Client: The target is the FAD-binding FR-type domain from the electron transfer subunit of a probable dihydroorotate dehydrogenase B (NAD(+)) of Methanopyrus kandleri. Which site does my antibody Fv face?

Target: VKPIPAEVVENREECERTIVLRLRPERPIRWEPGQFLMLGISGVDEKPMAFSGGDDREFELTIEIVGPFTERCADLEPGDVVWVRGPYGKPFEV

Starting Fv: VH: QVQLVQSGAEVKKPGSSVKVSCKASGGTFNRKRINWVRQAPGQGLEWMGGILPLFGTKNYAQKFQGRVTITADKSTSTAYMELSSLRSEDTAVYYCARLSWTIGALGWYLDVWGQGTTVTVSS VL: QSVLTQPPSASGTPGQRVTISCSGSSSFMGTRYINWYQQLPGTAPKLLIYDKNQRASGVPDRFSGSKSGTSASLAISGLQSEDEADYYCAATADDSPDVVFGGGIKLTVL

Predicted starting complex, target first:
């Protein structure tokens, strides 16, 4: 599946070593709690990130800063464009 | 436009320590690593280490592990490098530089450099 | 011994194209992204090229970069007297914020 662009809406510090990245994808992505998204900053380098809020048109990823890829995530600014594909994984059971 | 302005020249005796400051202005400080690179007279560039100010996360070159301490003060947008147990071979110009990256490209690069701080170690 | 190797010097005449090289082992180069810095006499280094061939803002298009196998190159076309400087390659990895510099190369414009 080909990644699609998503605009960074907000990048906020949540707590120690943790940020919340709010994204608006070019097309809606339907997701359910327990699923994940592949987040890319370049066309080939991507990491799995859990959905943590929002809806299909604007959603949040909670990201622990553990290395260079996630440090780049912490440096994203509103208006920046990243690449996303998903959802993937099995939703949590109700 | 981001600028990095460093503290002035220092003359030190062997066995002492030096602390060099690097103040950022005109842009964000917290979210990009500030690195330290030195250059002895007539020699090449030597990376020493860096810090991500947002969380205080540090990385040091193995050669300097145990002698260098890099810190940051977010409230003043200032990074510091302290080198202890100075020797004559530590005589160099010490630069701070900001580590950055570009969406759609890979890797890191040092996009903004301070003017350099000359540290002379002599008895 | 530097992990990144550069010849100690190079020269050219105004108007010529010169190529400055930077090499390392295949295992090192295969996992790294190469940057280039210019250092004019008595000044701080300045970023020229990142991610092997991307020009930094304000850098003239006569500066270009490439990477192939165990080697990376900086090419300067239309050589000018103000291009006389030291040139450093540097390497970064995707999984580390550490920076590795080459030994540098002095370019003389004759």
């Amino acid at each position: 599946v080909k990644p699609i662009p998503a605009e960074v809406v907000e990048n906020r510090e949540e707590c120690e070593r943790t940020i919340v990245l709010r994204l608006r994808p070019e097309r809606p992505i339907r997701w359910e709690p327990g699923q994940f998204l592949m987040l890319g900053i370049s066309g080939v380098d991507e990491k799995p990130m859990a959905f943590s809020g929002g809806d299909d048109r604007e959603f949040e990823l909670t990201i622990e800063i553990v290395g260079p890829f996630t440090e780049r995530c912490a440096d994203l600014e509103p208006g920046d464009v990243v690449w996303v594909r998903g959802p993937y994984g099995k939703p949590f059971e109700v | 436009q981001v600028q990095l302005v460093q503290s002035g020249a220092e003359v030190k005796k062997p066995g002492s320590s030096v602390k060099v400051s690097c103040k950022a202005s005109g842009g964000t400080f917290n979210r990009k690593r500030i690195n330290w690179v030195r250059q002895a007279p007539g020699q090449g560039l030597e990376w020493m280490g860096g810090i991500l100010p947002l969380f205080g996360t540090k990385n040091y070159a193995q050669k300097f592990q145990g002698r260098v301490t890099i810190t940051a003060d977010k409230s003043t947008s200032t990074a510091y490098m302290e080198l202890s147990s100075l020797r004559s071979e530590d005589t160099a110009v010490y630069y701070c530089a900001r580590l950055s990256w570009t969406i759609g490209a890979l890797g890191w690069y040092l996009d903004v450099w301070g003017q350099g701080t000359t540290v002379t170690v002599s008895s | 011994q530097s992990v990144l190797t550069q010849p100690p010097s190079a020269s050219g005449t105004p108007g010529q194209r010169v190529t400055i090289s930077c090499s390392g082992s295949s295992s090192f180069m295969g996992t790294r992204y190469i940057n280039w810095y210019q250092q004019l006499p008595g000044t701080a280094p300045k970023l020229l090229i990142y991610d092997k061939n991307q020009r930094a803002s304000g850098v003239p298009d006569r500066f270009s970069g490439s990477k192939s196998g165990t080697s990376a190159s900086l090419a300067i076309s239309g050589l000018q007297s103000e291009d006389e400087a030291d040139y450093y390659c540097a390497a970064t990895a995707d999984d580390s914020p550490d920076v590795v510099f080459g030994g540098g190369i002095k370019l003389t414009v004759l």

Consultant: The site includes a helix bearing target Glu71, Arg72 and Asp75, with neighbouring strands and loops. Any effect on binding described here is a prediction from computed structures and may be mistaken. Numbering runs sequentially along each chain, and each design edits the best so far, the incumbent.

Client: What does heavy-chain p.Lys32Pro do in CDR-H1?

Consultant: It comes out far behind in the prediction. Lys32 lies against target Asp75 and forms a salt bridge with it; with proline, the Fv has no reliable placement. The lost charge, proline's backbone constraint or both could be responsible.

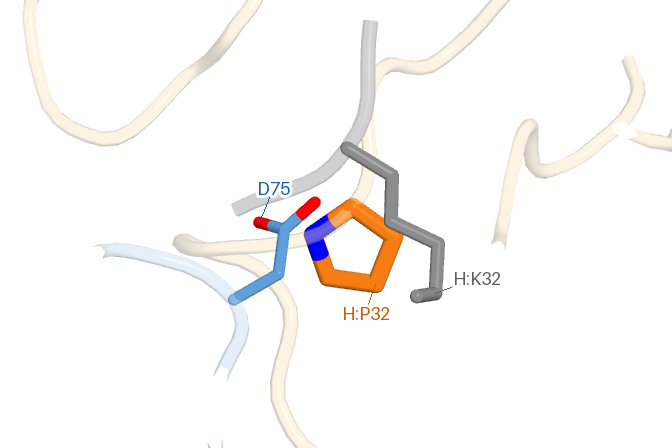
Heavy-chain p.Lys32Pro beside target Asp75, with the old side chain gray, the new one orange and the target's residues blue. Here and below, any dashes link polar atoms that lie close in one sampled model; the text follows the consensus of the predictions, so the two can differ.

Client: And heavy-chain p.Leu106Pro, in CDR-H3?

Consultant: This design comes out ahead in the prediction and becomes the incumbent. Leucine grazes target Ser42, while proline grazes Gly43 and Arg72. Heavy-chain Gly104 switches its backbone hydrogen bond from target Ile41 to Ser42, and heavy-chain Lys74 gains a salt bridge to target Glu13. Meanwhile, heavy-chain Ile103 leaves target Leu76, and light-chain Asp94 loses its bridge to target Arg72. Proline probably helps through loop shape, since it touches so little itself.

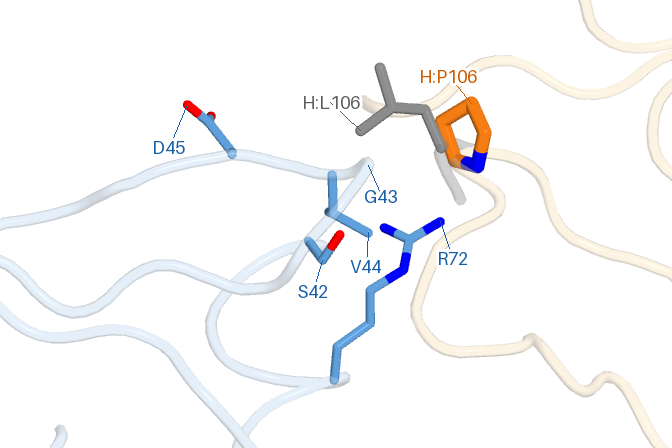
Heavy-chain p.Leu106Pro near target Ser42, Gly43 and Arg72.

Client: How does heavy-chain p.Trp108Val fare in the same loop?

Consultant: The prediction puts it far behind the incumbent. Tryptophan rests against target Pro68 and Arg72, and the valine design yields no trustworthy complex. A small branched side chain presumably cannot cover the surface that the broad ring does.

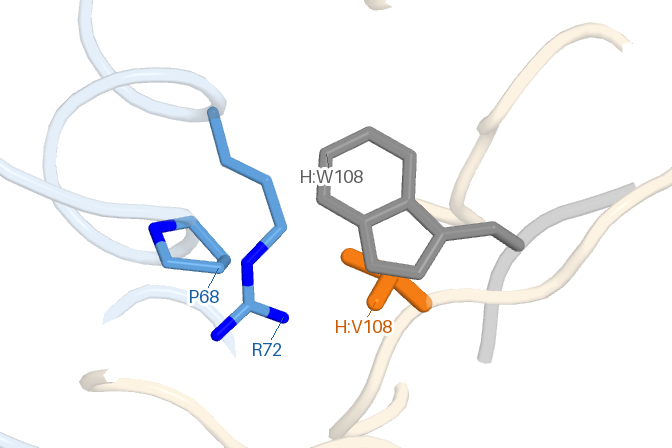
Heavy-chain p.Trp108Val with target Pro68 and Arg72.

Client: Back in CDR-H1, what about heavy-chain p.Lys32Arg?

Consultant: It comes out behind in the prediction. Arginine keeps lysine's packing and salt bridge with target Asp75, so the local contacts don't explain the result. Elsewhere, heavy-chain Lys74 loses its bridge to target Glu13, which may reflect a shift to accommodate the larger group.

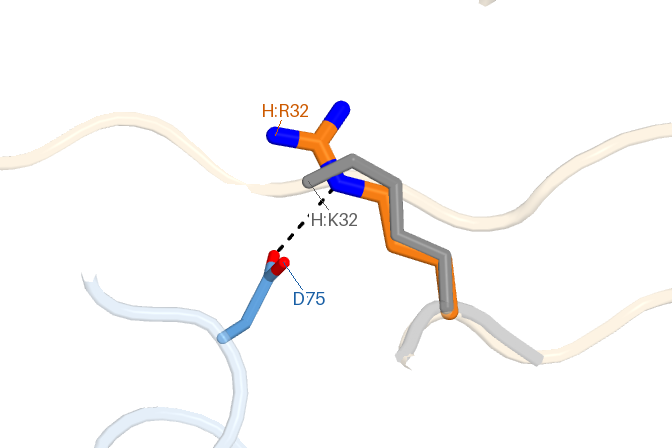
Heavy-chain p.Lys32Arg next to target Asp75.

Client: What happens with heavy-chain p.Trp101Asp, in CDR-H3?

Consultant: That design falls far behind in the prediction. Trp101 nestles among target Ile41, Arg72, Asp75 and Leu76 and hydrogen-bonds to Asp75. With aspartate, no dependable arrangement emerges, plausibly because the edit removes a large nonpolar surface and brings a negative charge near Asp75.

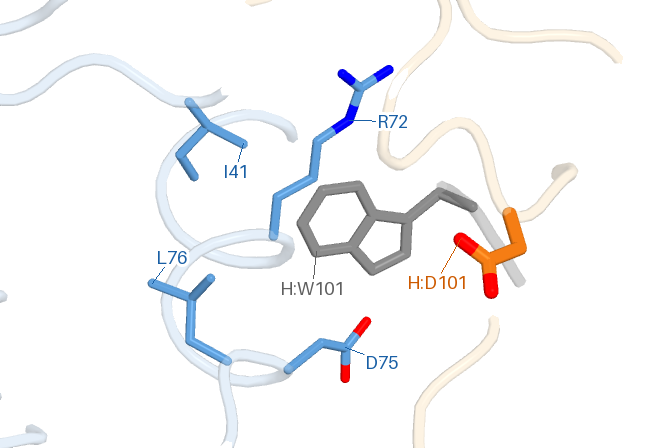
Heavy-chain p.Trp101Asp among target Ile41, Arg72, Asp75 and Leu76.

Client: And a neutral residue there, heavy-chain p.Trp101Asn?

Consultant: It too comes out far behind in the prediction, with the Fv's position uncertain. Charge repulsion therefore cannot explain both results. Asparagine can donate a hydrogen bond, so the likelier shared problem is losing the ring that spans target Ile41 and the helix.

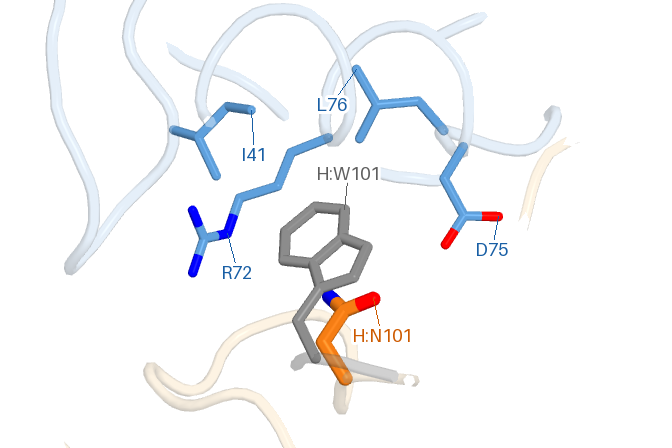
Heavy-chain p.Trp101Asn laid onto the incumbent's pose, with target Ile41, Arg72, Asp75 and Leu76.

Client: In CDR-H2, how does heavy-chain p.Leu54Phe do?

Consultant: In the prediction, it ends up behind. Leucine only brushes target Glu13, Ile19 and Ala74, whereas phenylalanine sits firmly against Glu13 and Ile19. Closer contact does not make a better design here, and the contacts leave the reason open.

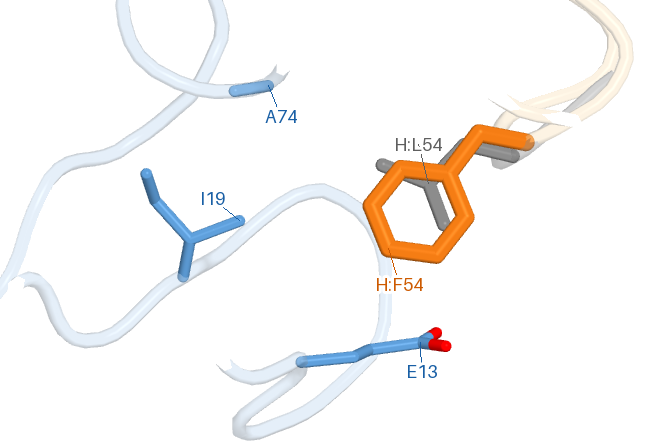
Heavy-chain p.Leu54Phe near target Glu13, Ile19 and Ala74.

Client: What about heavy-chain p.Gly104Asn, in CDR-H3?

Consultant: The prediction places it behind. Glycine's backbone hydrogen-bonds to that of target Ser42, while asparagine holds no consistent contact. Heavy-chain Ile103 also comes away from target Ile41 and Asp80, although heavy-chain Pro106 picks up target Val44. Glycine may permit a close backbone approach that a side chain disturbs.

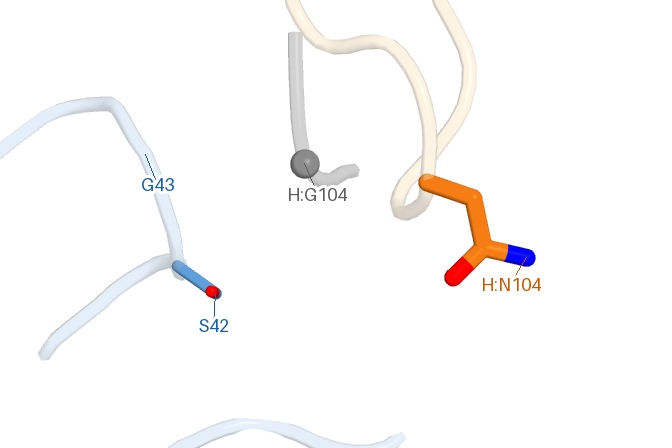
Heavy-chain p.Gly104Asn beside target Ser42 and Gly43.

Client: How does heavy-chain p.Leu52Arg compare, in CDR-H2?

Consultant: It comes out behind the incumbent in the prediction. Leucine leans on target Glu71; arginine hydrogen-bonds to that residue's backbone and forms salt bridges with Glu71 and Asp75. Heavy-chain Arg31 and Pro106 gain packing against target Asn11 and Gly43 respectively, and light-chain Asp94 regains its bridge to target Arg72. However, heavy-chain Lys32 loses its bridge to target Asp75, and heavy-chain Trp108 leaves target Pro68. The arginine may be competing for an acid that already has a partner.

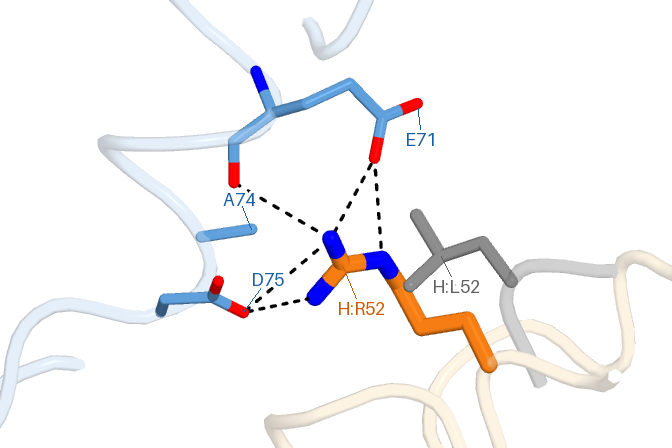
Heavy-chain p.Leu52Arg with target Glu71, Ala74 and Asp75.

Client: And heavy-chain p.Arg31Leu, in CDR-H1?

Consultant: This one lands far behind in the prediction. Arginine hydrogen-bonds to the backbones of target Asn11 and Ala74 and to the Asn11 side chain, while lying against Asp75. Leucine's side chain cannot make those bonds, which may be why no convincing complex appears.

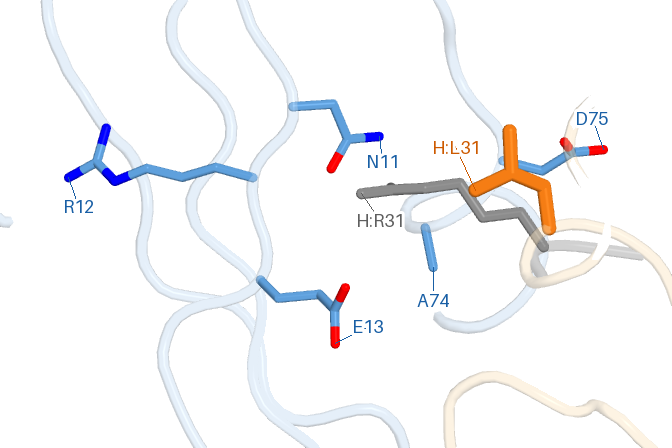
Heavy-chain p.Arg31Leu laid onto the incumbent's pose, with target Asn11, Ala74 and Asp75.

Client: What does heavy-chain p.Ile103Val do in CDR-H3?

Consultant: It comes out far behind in the prediction. Isoleucine fits against target Ile41 and Asp80, whereas valine merely skims Leu76 and Val81. The two differ by a single methylene, suggesting that this spot needs reach as well as nonpolar character.

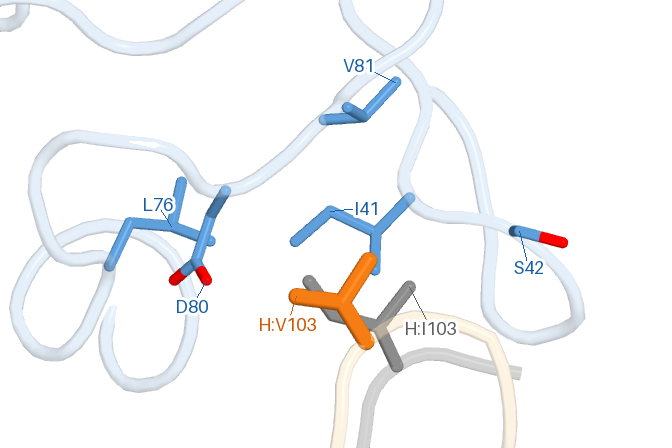
Heavy-chain p.Ile103Val among target Ile41, Leu76, Asp80 and Val81.

Client: How about light-chain p.Pro97Leu, in CDR-L3?

Consultant: The prediction puts it ahead, so it joins heavy-chain Pro106 in the incumbent. Proline scarcely reaches target Pro68, while leucine settles against it. The longer nonpolar side chain probably covers that ring better.

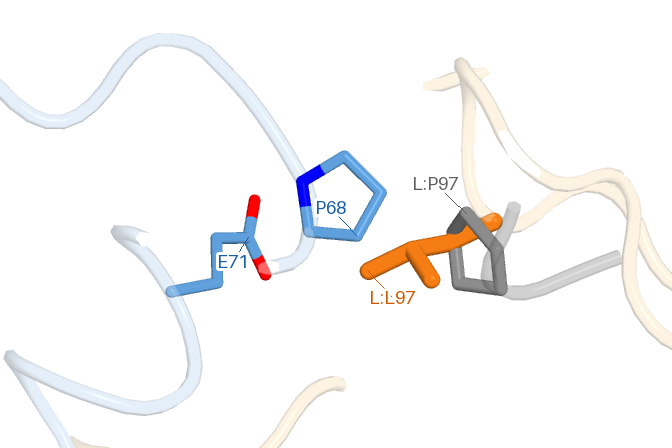
Light-chain p.Pro97Leu near target Pro68 and Glu71.

Client: Returning to CDR-H2, what about heavy-chain p.Leu52Asn?

Consultant: In the prediction, it falls far behind. Leucine's contact with target Glu71 gives way to a complex with no settled geometry. Together with the arginine result, this suggests that the position favors nonpolar packing even beside an acid, whose side chain also offers carbon surface.

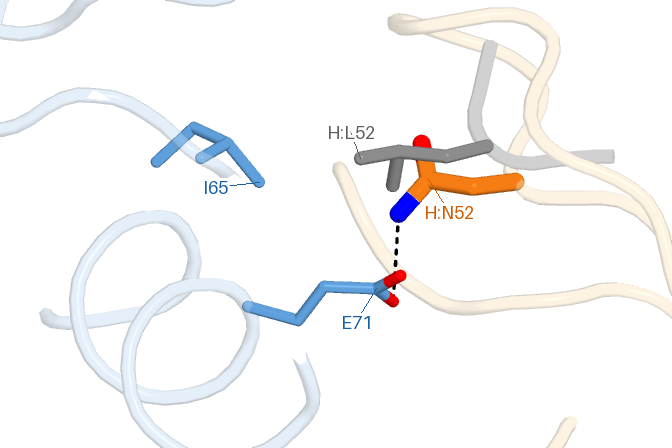
Heavy-chain p.Leu52Asn with target Ile65 and Glu71.

Client: How does heavy-chain p.Arg33Leu fare in CDR-H1?

Consultant: That design comes out far behind in the prediction. Arg33 forms a salt bridge with target Glu71, and with leucine the Fv cannot be placed reliably. Leaving that acid without its positive partner is a likely cause.

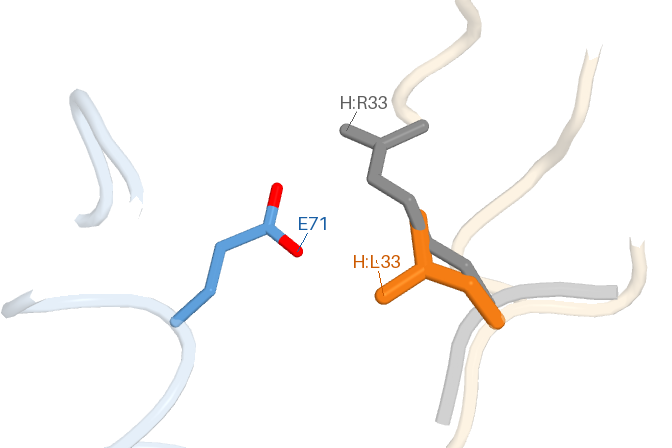
Heavy-chain p.Arg33Leu laid onto the incumbent's pose, beside target Glu71.

Client: And heavy-chain p.Thr57Ile, in CDR-H2?

Consultant: It moves ahead in the prediction and is carried forward as the incumbent. Threonine rests on target Arg17; isoleucine keeps that contact and adds Ile65. Both branch near the backbone, so isoleucine plausibly preserves the local shape while extending nonpolar contact.

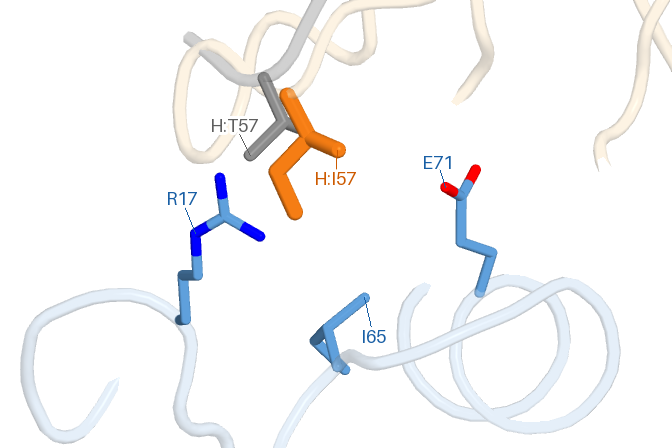
Heavy-chain p.Thr57Ile near target Arg17, Ile65 and Glu71.

Client: What happens with light-chain p.Asp94Tyr, in CDR-L3?

Consultant: It comes out about level in the prediction, and the incumbent stays. Aspartate makes only glancing contact with target Pro68. Tyrosine lies against target Asp45 and hydrogen-bonds through its own backbone to Arg72, with no evident net benefit.

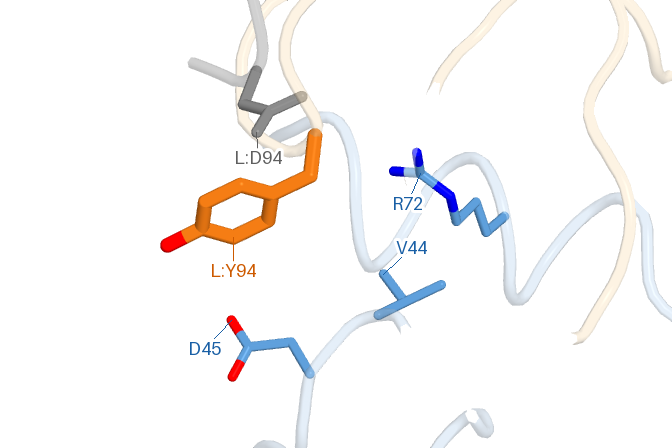
Light-chain p.Asp94Tyr with target Val44, Asp45 and Arg72.

Client: How does heavy-chain p.Phe55Leu do in CDR-H2?

Consultant: The prediction leaves it behind. Phenylalanine covers target Glu13, Glu16, Arg17, Thr18, Ile19 and Ile65, while leucine retains only Glu13, Arg17 and Ile65. Heavy-chain Trp108 and light-chain Leu97 gain contact with target Glu71, but heavy-chain Arg31 loses its bond to the target Asn11 side chain, and heavy-chain Ile103 leaves target Ile41. The flat ring seems better suited to this broad patch.

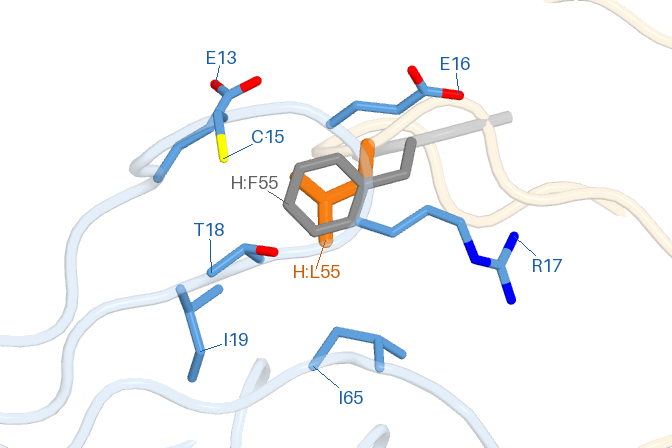
Heavy-chain p.Phe55Leu among target Glu13, Glu16, Arg17, Thr18, Ile19 and Ile65.

Client: Which design is best overall?

Consultant: The one combining heavy-chain p.Leu106Pro and p.Thr57Ile with light-chain p.Pro97Leu. It comes out far ahead of the start in the prediction, with a confidently modelled interface.

Its sequence: VH: QVQLVQSGAEVKKPGSSVKVSCKASGGTFNRKRINWVRQAPGQGLEWMGGILPLFGIKNYAQKFQGRVTITADKSTSTAYMELSSLRSEDTAVYYCARLSWTIGAPGWYLDVWGQGTTVTVSS VL: QSVLTQPPSASGTPGQRVTISCSGSSSFMGTRYINWYQQLPGTAPKLLIYDKNQRASGVPDRFSGSKSGTSASLAISGLQSEDEADYYCAATADDSLDVVFGGGIKLTVL

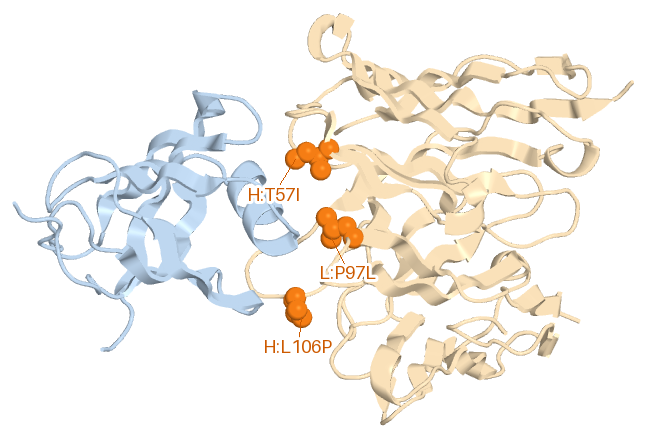
The whole final complex, with the target pale blue, the binder pale orange and side chains that differ from the start as orange spheres.

Client: So what does this target want from a binder?

Consultant: The predictions favor positive CDR-H1 side chains along the target helix: heavy-chain Lys32 for target Asp75, heavy-chain Arg33 for target Glu71, and heavy-chain Arg31 for hydrogen bonds to target Asn11 and Ala74. They also favor broad aromatic rings, with heavy-chain Trp101 and Trp108 against the helix and heavy-chain Phe55 over the patch around target Arg17.

Aliphatic side chains fill the spaces between, at heavy-chain Leu52, Ile57 and Ile103 and light-chain Leu97. In CDR-H3, heavy-chain Gly104 and Pro106 are preferred, probably for loop shape; in the final model their backbones hydrogen-bond to target Ser42 and Arg72 respectively.

The predictions argue against shrinking those aromatics or heavy-chain Ile103, removing the CDR-H1 charges, making heavy-chain position 52 polar, or adding bulk at heavy-chain positions 54 and 104. A new contact is best weighed against whatever it displaces.